Q: The target is a DNA/RNA non-specific endonuclease from Microbacteriaceae, or possibly one domain of it, and the binder is a 63-residue miniprotein.

Target: MPREQLDQLPIVRDGSHFDANGDLTPNTWYQTGEHEYIYHTDANGHIDRFIADDVQLKTHDGRLPHDGNTPGKLPGDHAGHLIADGLGGSPFRDNLVSMLSTHNLSSFRKLEIAWERALLSDPPGRVSVEARIINDPTGRPQRFEIRSVINGRRVDLDLNQ

Starting design: SAEEELFRRVAFQFVEAADRKGLKAEIKRMGFSAAQRKEIIAIFAQMFNEYLRDEKRRRRRRR

In silico complex, binder last:
Amino acid sequence: MPREQLDQLPIVRDGSHFDANGDLTPNTWYQTGEHEYIYHTDANGHIDRFIADDVQLKTHDGRLPHDGNTPGKLPGDHAGHLIADGLGGSPFRDNLVSMLSTHNLSSFRKLEIAWERALLSDPPGRVSVEARIINDPTGRPQRFEIRSVINGRRVDLDLNQ
Amino acid sequence: SAEEELFRRVAFQFVEAADRKGLKAEIKRMGFSAAQRKEIIAIFAQMFNEYLRDEKRRRRRRR
Repeated sequence: MPREQLDQLPIVRDGSHFDANGDLTPNTWYQTGEHEYIYHTDANGHIDRFIADDVQLKTHDGRLPHDGNTPGKLPGDHAGHLIADGLGGSPFRDNLVSMLSTHNLSSFRKLEIAWERALLSDPPGRVSVEARIINDPTGRPQRFEIRSVINGRRVDLDLNQ
Repeated sequence: SAEEELFRRVAFQFVEAADRKGLKAEIKRMGFSAAQRKEIIAIFAQMFNEYLRDEKRRRRRRR
């Protein structure tokens, strides 16, 4: 999405993208996490997009514990970060989805490593990512379409689950 | 307002441990309305992200 269009979105920035039960508000653009990455929820309140225009390394020490409860989680699923803890992703349900363990530990992780390597270069590289997520009726992602740019070169990942 | 100050104090207790689950249980136990709980959860989210950003500065402030 072009930057000018992003600037005109009605983005929730004050944490009110959570309801009284801690579930996500439907049809909502919001920012969360250390670096205020942008997300969107579908009509059922499940994450269907995220946008990190300028991916950055985390600035806090250690790994944050994260919520293990995600929509539509099946036995053996992980509560997987859409944006990794090492990149400043929130440990709460505004950045977590139910993810096959193999996707979380391998496919997503490999792409994240490529981003991290670019960001750790001297001089630091540039990384951007946009993603679409197609959810089943329970809120479990059926498909991830990840589109990243690393130093001007496109690096994509499509996953089905 | 005094109400907002109370909400911030309640939320703050759970920030360092990243304990949103504990916060949700506590505000329900304390009898806050749904509207109040929504506000406290939002305050927690804001405070948590600020806490994370400030952590690096605290680490770098060695003698």

How does the starting design sit?

A: Its third helix lies across a surface made mostly of target loops, running from the target's D14–G22 stretch, past P91 and F92, to T59–L64. The second helix adds contacts near the target's N21 and G22. All structures and effects here are computed, not measured, and come from how a prediction rates each interface.

Q: The binder's L6, in the first helix, has no lasting contact with the target. What's the likely effect of L6K?

A: Likely a gain in binding, so this becomes the best design so far. The lysine makes no lasting contact either, so the contacts don't explain the improvement.

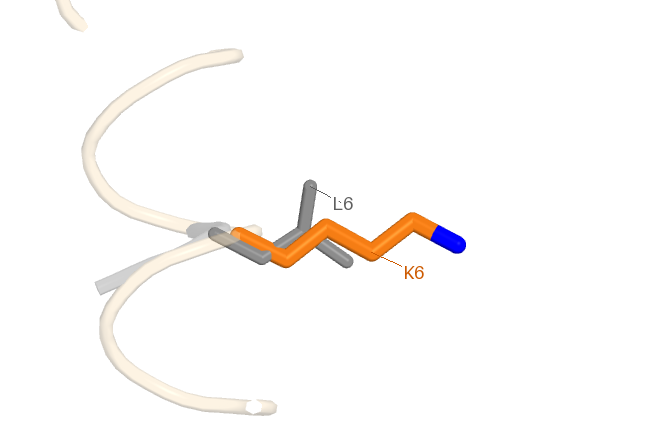
L6K, with no target residue near enough to draw; close-ups show the old side chain in gray, the new in orange and target residues in blue. Only one of the repeated predictions is pictured each time, with dashes for its possible hydrogen bonds; some don't hold up in repeat predictions, and the text doesn't count them.

Q: The binder's K24, in the second helix, hydrogen-bonds to the backbone of the target's N21, rests against G22 and lies near the positive R93. Is K24A good or bad news?

A: Neither, by the prediction, and it is not kept. Alanine only grazes N21, while the binder's R37 picks up a backbone hydrogen bond to the target's A20. The lysine's contacts seem dispensable, or their loss is offset.

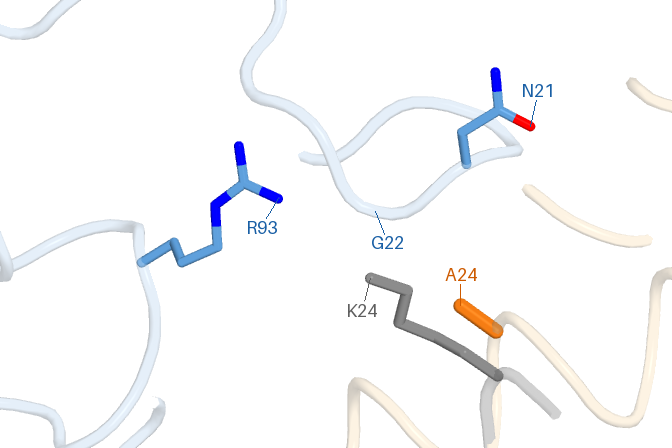
K24A beside the target's N21, G22 and R93.

Q: The binder's A18 sits in a loop against the target's P65 and F92. Does A18V gain or lose affinity compared with the best design so far?

A: It is predicted to lose a great deal, and no reliable bound arrangement emerges. The space there may be too tight for valine's branched side chain.

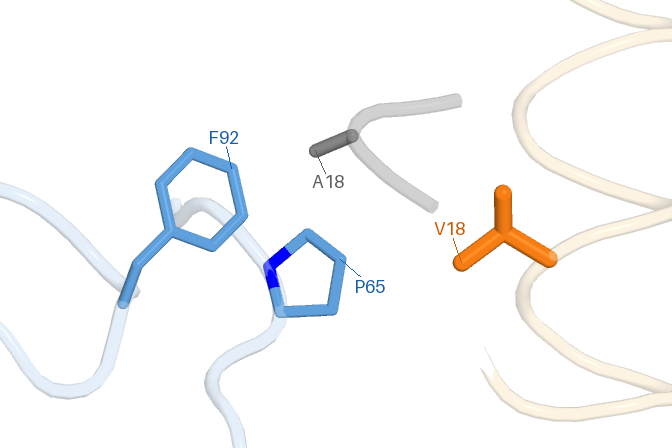
A18V, laid onto the earlier design's pose, with the target's P65 and F92.

Q: In the third helix, the binder's R53 forms a salt bridge with the target's E36, and its E55 brushes the target's H60. Will the target be bound more or less tightly after R53E/E55M?

A: Much less tightly, the prediction says, with no dependable placement. A glutamate at 53 could repel E36, but the two replacements arrive together, so neither can be singled out.

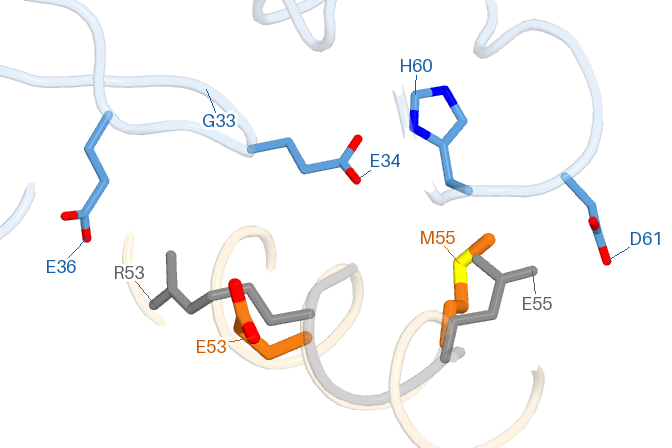
R53E/E55M with the target's G33, E34, E36, H60 and D61.

Q: A18Q/R53Q changes both the alanine against the target's P65 and F92 and the arginine paired with its E36. Does the binder become more or less sticky?

A: It is expected to be far less sticky, and its position becomes uncertain. Crowding at 18 would fit the valine result, though the change at 53 may contribute.

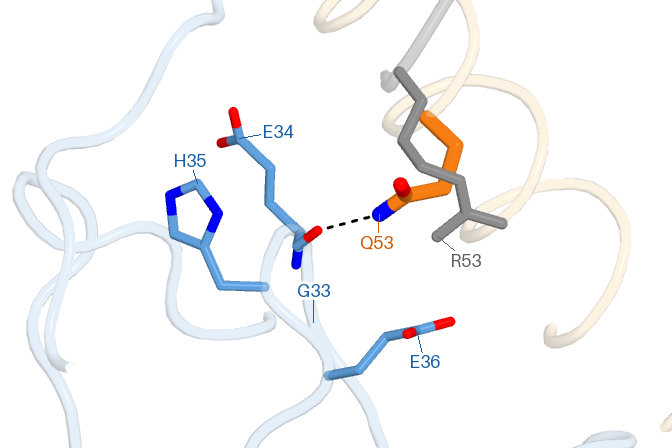
R53Q with the target's G33, E34, H35 and E36.

Q: The binder's F48, in the third helix, nestles against the target's L64, P91 and F92. How would you describe the impact of F48V?

A: Strongly negative, most likely, leaving no convincing complex. Valine is hydrophobic too, but probably too short to span the patch that the ring covers.

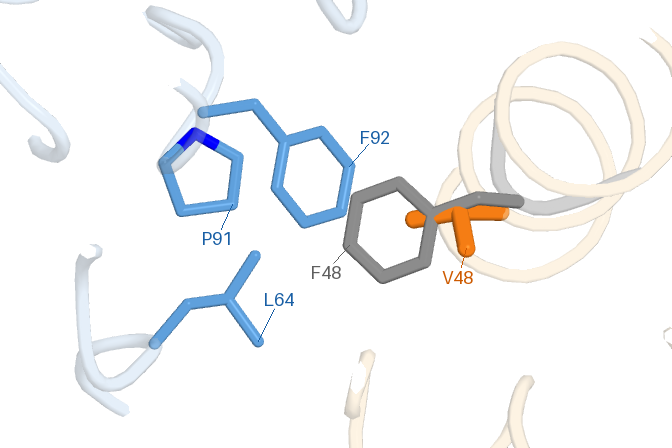
F48V facing the target's L64, P91 and F92.

Q: In the best design so far, R37, early in the third helix, only skims the target's A20 and N21. What's the likely effect of R37V?

A: Likely a large loss, with the binder no longer placed reliably. Such light contacts don't explain that. Arginine's charge or its capacity for hydrogen bonds may matter more than they suggest.

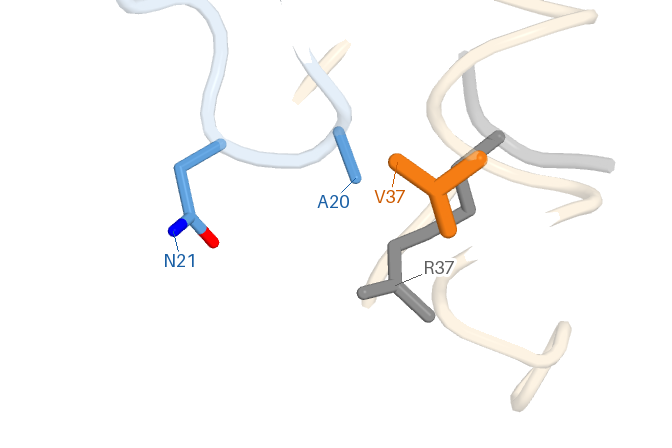
R37V near the target's A20 and N21.

Q: Back at the binder's K24, which touches the target's N21 and G22, what sort of news is K24Q?

A: Neither good nor bad for predicted binding, so lysine stays. Glutamine keeps the hydrogen bond to N21. Elsewhere, the binder's R20 gains a salt bridge to the target's D67, and its R53 loses the one to E36. Position 24 appears tolerant.

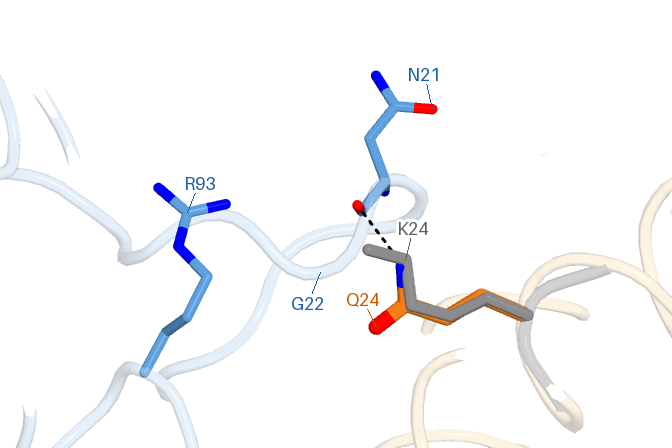
K24Q beside the target's N21, G22 and R93.

Q: The binder's K38, in the third helix, hydrogen-bonds to the backbone of the target's S16 and F18 and lies against D19 and A20. Does K38R gain or lose affinity?

A: Predicted affinity falls sharply, and no trustworthy pose remains. The charge is unchanged, so shape is the likely issue: lysine's compact tip may fit among the backbone oxygens where arginine's broad, flat end cannot.

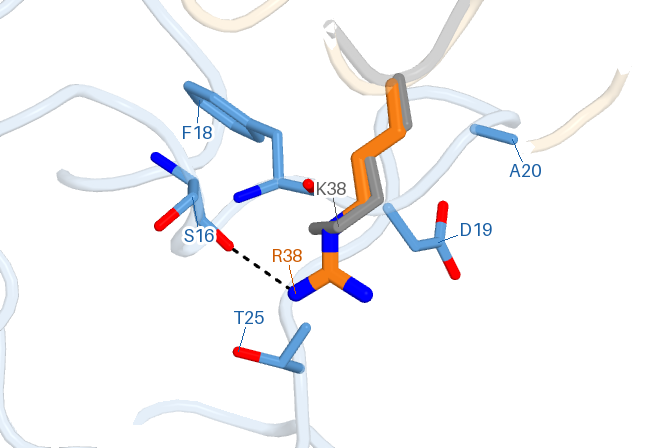
K38R with the target's S16, F18, D19, A20 and T25.

Q: The binder's Q46, midway along the third helix, leans on the target's D14. How tightly is the target bound after Q46I?

A: Far less tightly in the model, which cannot settle on a placement. A branched, nonpolar side chain is plausibly a poor neighbour for a charged aspartate.

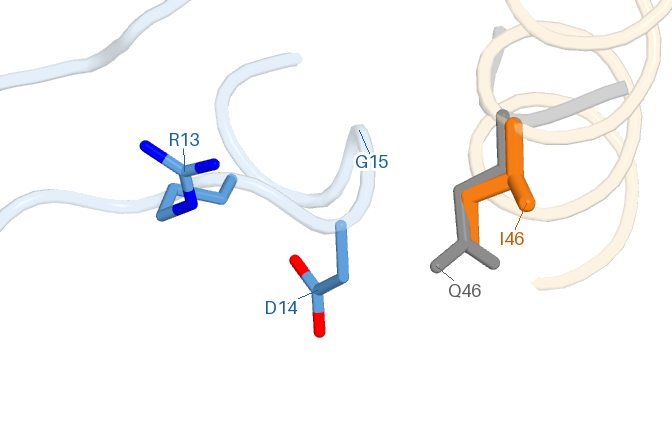
Q46I, laid onto the earlier design's pose, with the target's R13, D14 and G15.

Q: One turn earlier, the binder's A42 sits against the target's G15. Does A42I change how sticky the binder is?

A: Yes, it is predicted to be much less sticky, with no credible docking. Glycine lets the helix come very close, which probably leaves no room for isoleucine.

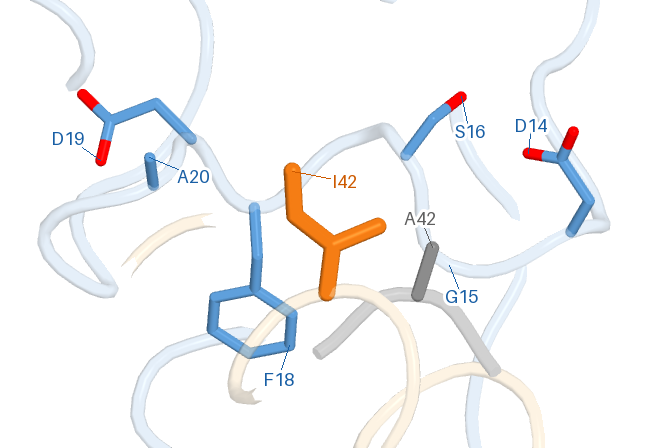
A42I with the target's D14, G15, S16, F18, D19 and A20.

Q: The binder's R37 skims the target's A20 and N21, and its N49, in the third helix, touches the target's G33. How would you describe the impact of R37Q/N49H?

A: Very negative, most likely, and the binding mode is left unresolved. Losing the arginine could be enough, given R37V, but histidine's share is unknown.

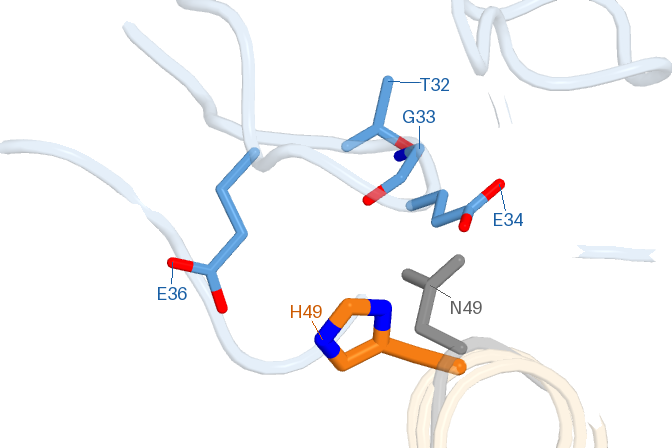
N49H, laid onto the earlier design's pose, with the target's T32, G33, E34 and E36.

Q: R37E/F48Q replaces that same arginine and the ring lying on the target's L64, P91 and F92. What's the likely effect?

A: Likely a heavy loss, without a well-defined complex. One replacement reverses a charge and the other puts a polar group on a hydrophobic patch. Either could suffice.

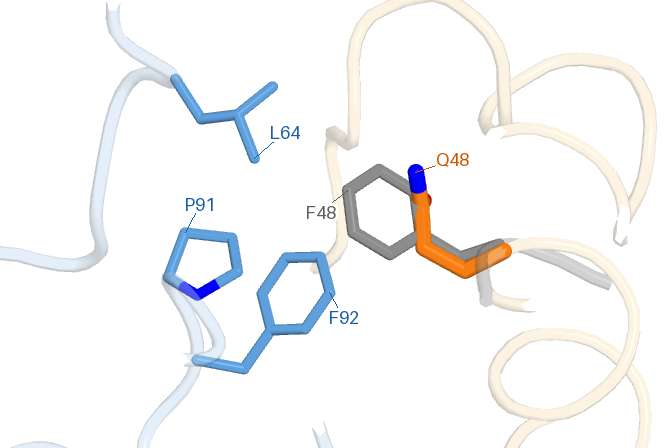
F48Q, laid onto the earlier design's pose, with the target's L64, P91 and F92.

Q: Is R37L, alone at that spot by the target's A20 and N21, good or bad news?

A: Very bad news for predicted binding, again without a reliable pose. Leucine suits helices better than valine does, so the shared problem is more likely the loss of a long, positive, hydrogen-bonding side chain.

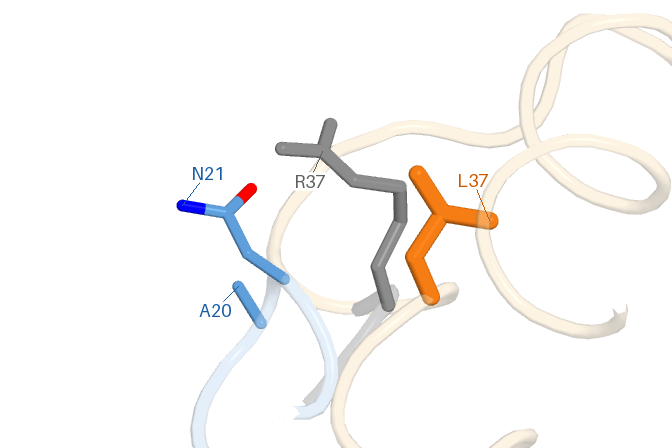
R37L, laid onto the earlier design's pose, near the target's A20 and N21.

Q: The binder's A45, in the third helix, touches the target's F18. Does A45H gain or lose affinity?

A: It gains predicted affinity and joins L6K in the best design so far. Histidine reaches both F18 and F92 of the target, although the binder's K24 slips off the target's G22. The ring probably fills space that alanine leaves empty.

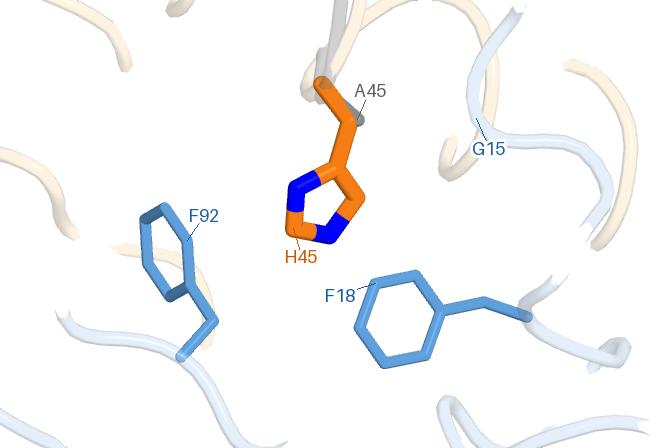
A45H with the target's G15, F18 and F92.

Q: The binder's R20, in the second helix, lies against the target's F18, G22 and F92, hydrogen-bonds to G22's backbone and sits near R93. Its R53 pairs with the target's E36. Will binding be tighter or looser after R20M/R53H?

A: Much tighter, by the prediction, and both replacements are carried forward. M20 keeps the contacts with F18 and F92 without putting a positive charge near R93, while H53 holds no steady contact. The binder's H45 shifts from those two rings to the target's G15, its A18 settles against P65, and its R37 hydrogen-bonds to the backbone of A20. Relief of repulsion is plausible, but this design alone cannot divide the credit.

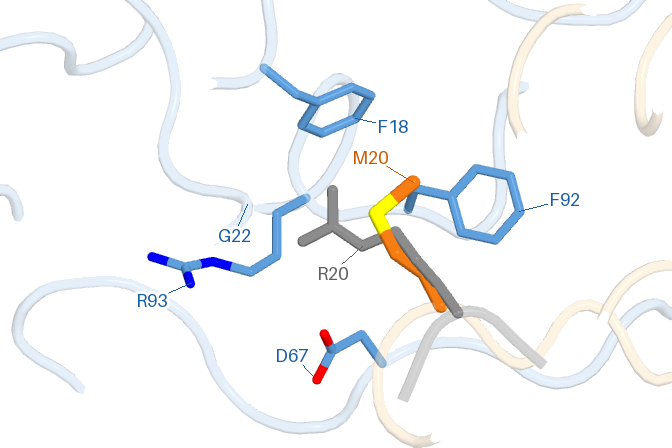
R20M with the target's F18, G22, D67, F92 and R93.

Q: The binder's Q46 now touches the target's D14 and hydrogen-bonds to its backbone. Does Q46R make the binder more or less sticky?

A: About equally sticky in the model, so glutamine stays. Arginine makes the same contacts. Together with Q46I, this suggests that the position wants a long hydrogen-bond donor, charged or not.

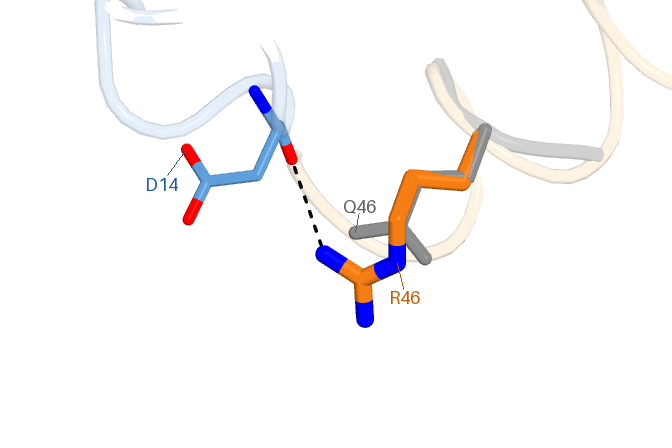
Q46R beside the target's D14.

Q: The binder's H53 has no lasting target contact. How would you describe the impact of reverting it with H53R?

A: Negligible, most likely, and histidine stays. The arginine does not recover its salt bridge. Since the predicted gain from R20M/R53H survives the reversal, R20M appears to be its source.

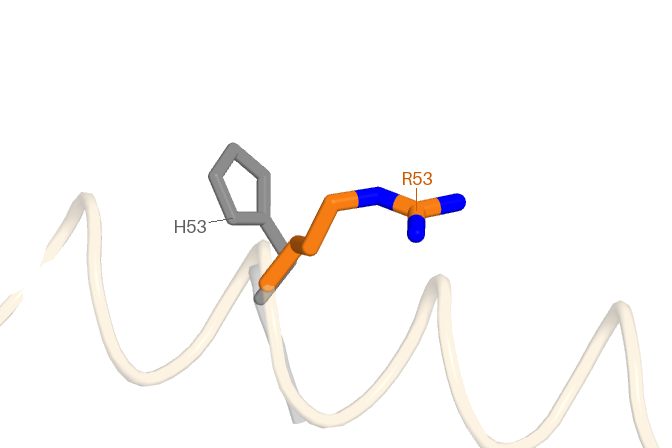
H53R, with no target residue near enough to draw.

Q: The binder's F44, in the third helix, rests on the target's F92, and its Q46 bonds to the target's D14. What's the likely effect of F44A/Q46R?

A: Likely a large loss, so it is not kept. A44 falls out of contact, and the binder's M20 loses the target's F18, which H45 now touches. R46 still holds D14. Because Q46R alone changes little, the missing ring is the probable cause.

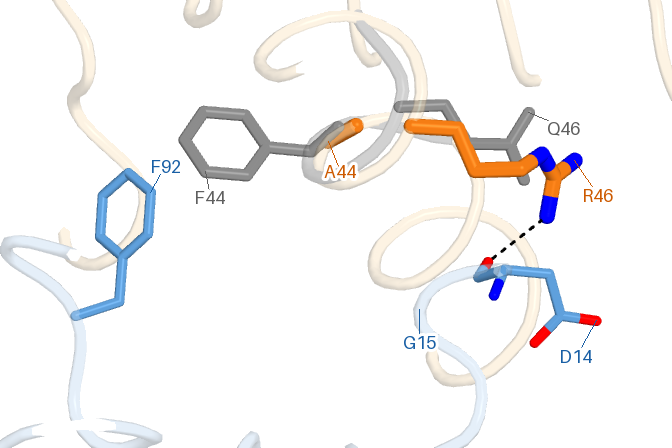
F44A/Q46R with the target's D14, G15 and F92.

Q: Which design is best overall?

A: The one carrying L6K/R20M/A45H/R53H, which has a confidently modelled interface and is predicted to bind far better than the starting design.

Final design: SAEEEKFRRVAFQFVEAADMKGLKAEIKRMGFSAAQRKEIIAIFHQMFNEYLHDEKRRRRRRR

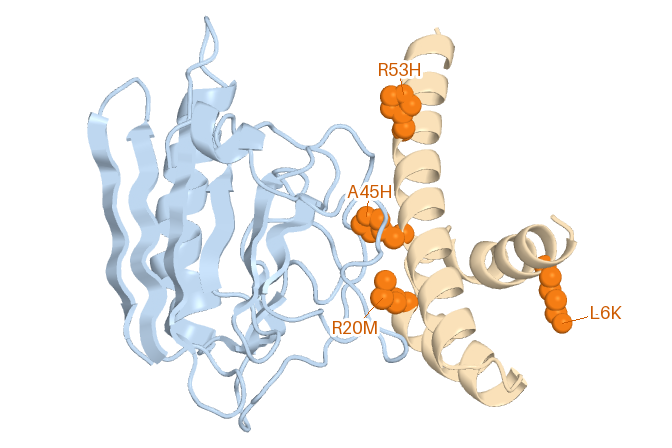
The final complex, with the target in pale blue, the binder in pale orange and the side chains that differ from the start as orange spheres.

Q: What does this target want from a binder?

A: The predictions favor hydrophobic cover for the target's F18, L64, P91 and F92, supplied by the binder's M20, I41, F44 and F48. They favor large rings at 44 and 48, and an uncharged side chain at 20, near the target's R93. Histidine does better than alanine at 45, where it ends up against the target's G15, H17 and T32, while 18 and 42 are best left as alanine.

Along the target's D14–A20 loop, they favor side chains that hydrogen-bond to the backbone: arginine at 37, lysine specifically at 38, and glutamine or arginine at 46. Position 24 looks flexible, 53 accepts histidine or arginine, and lysine at 6 helps for no visible reason. The changes to avoid are added bulk at 18 or 42, smaller side chains at 44 or 48, arginine at 38, and nonpolar replacements at 37 or 46.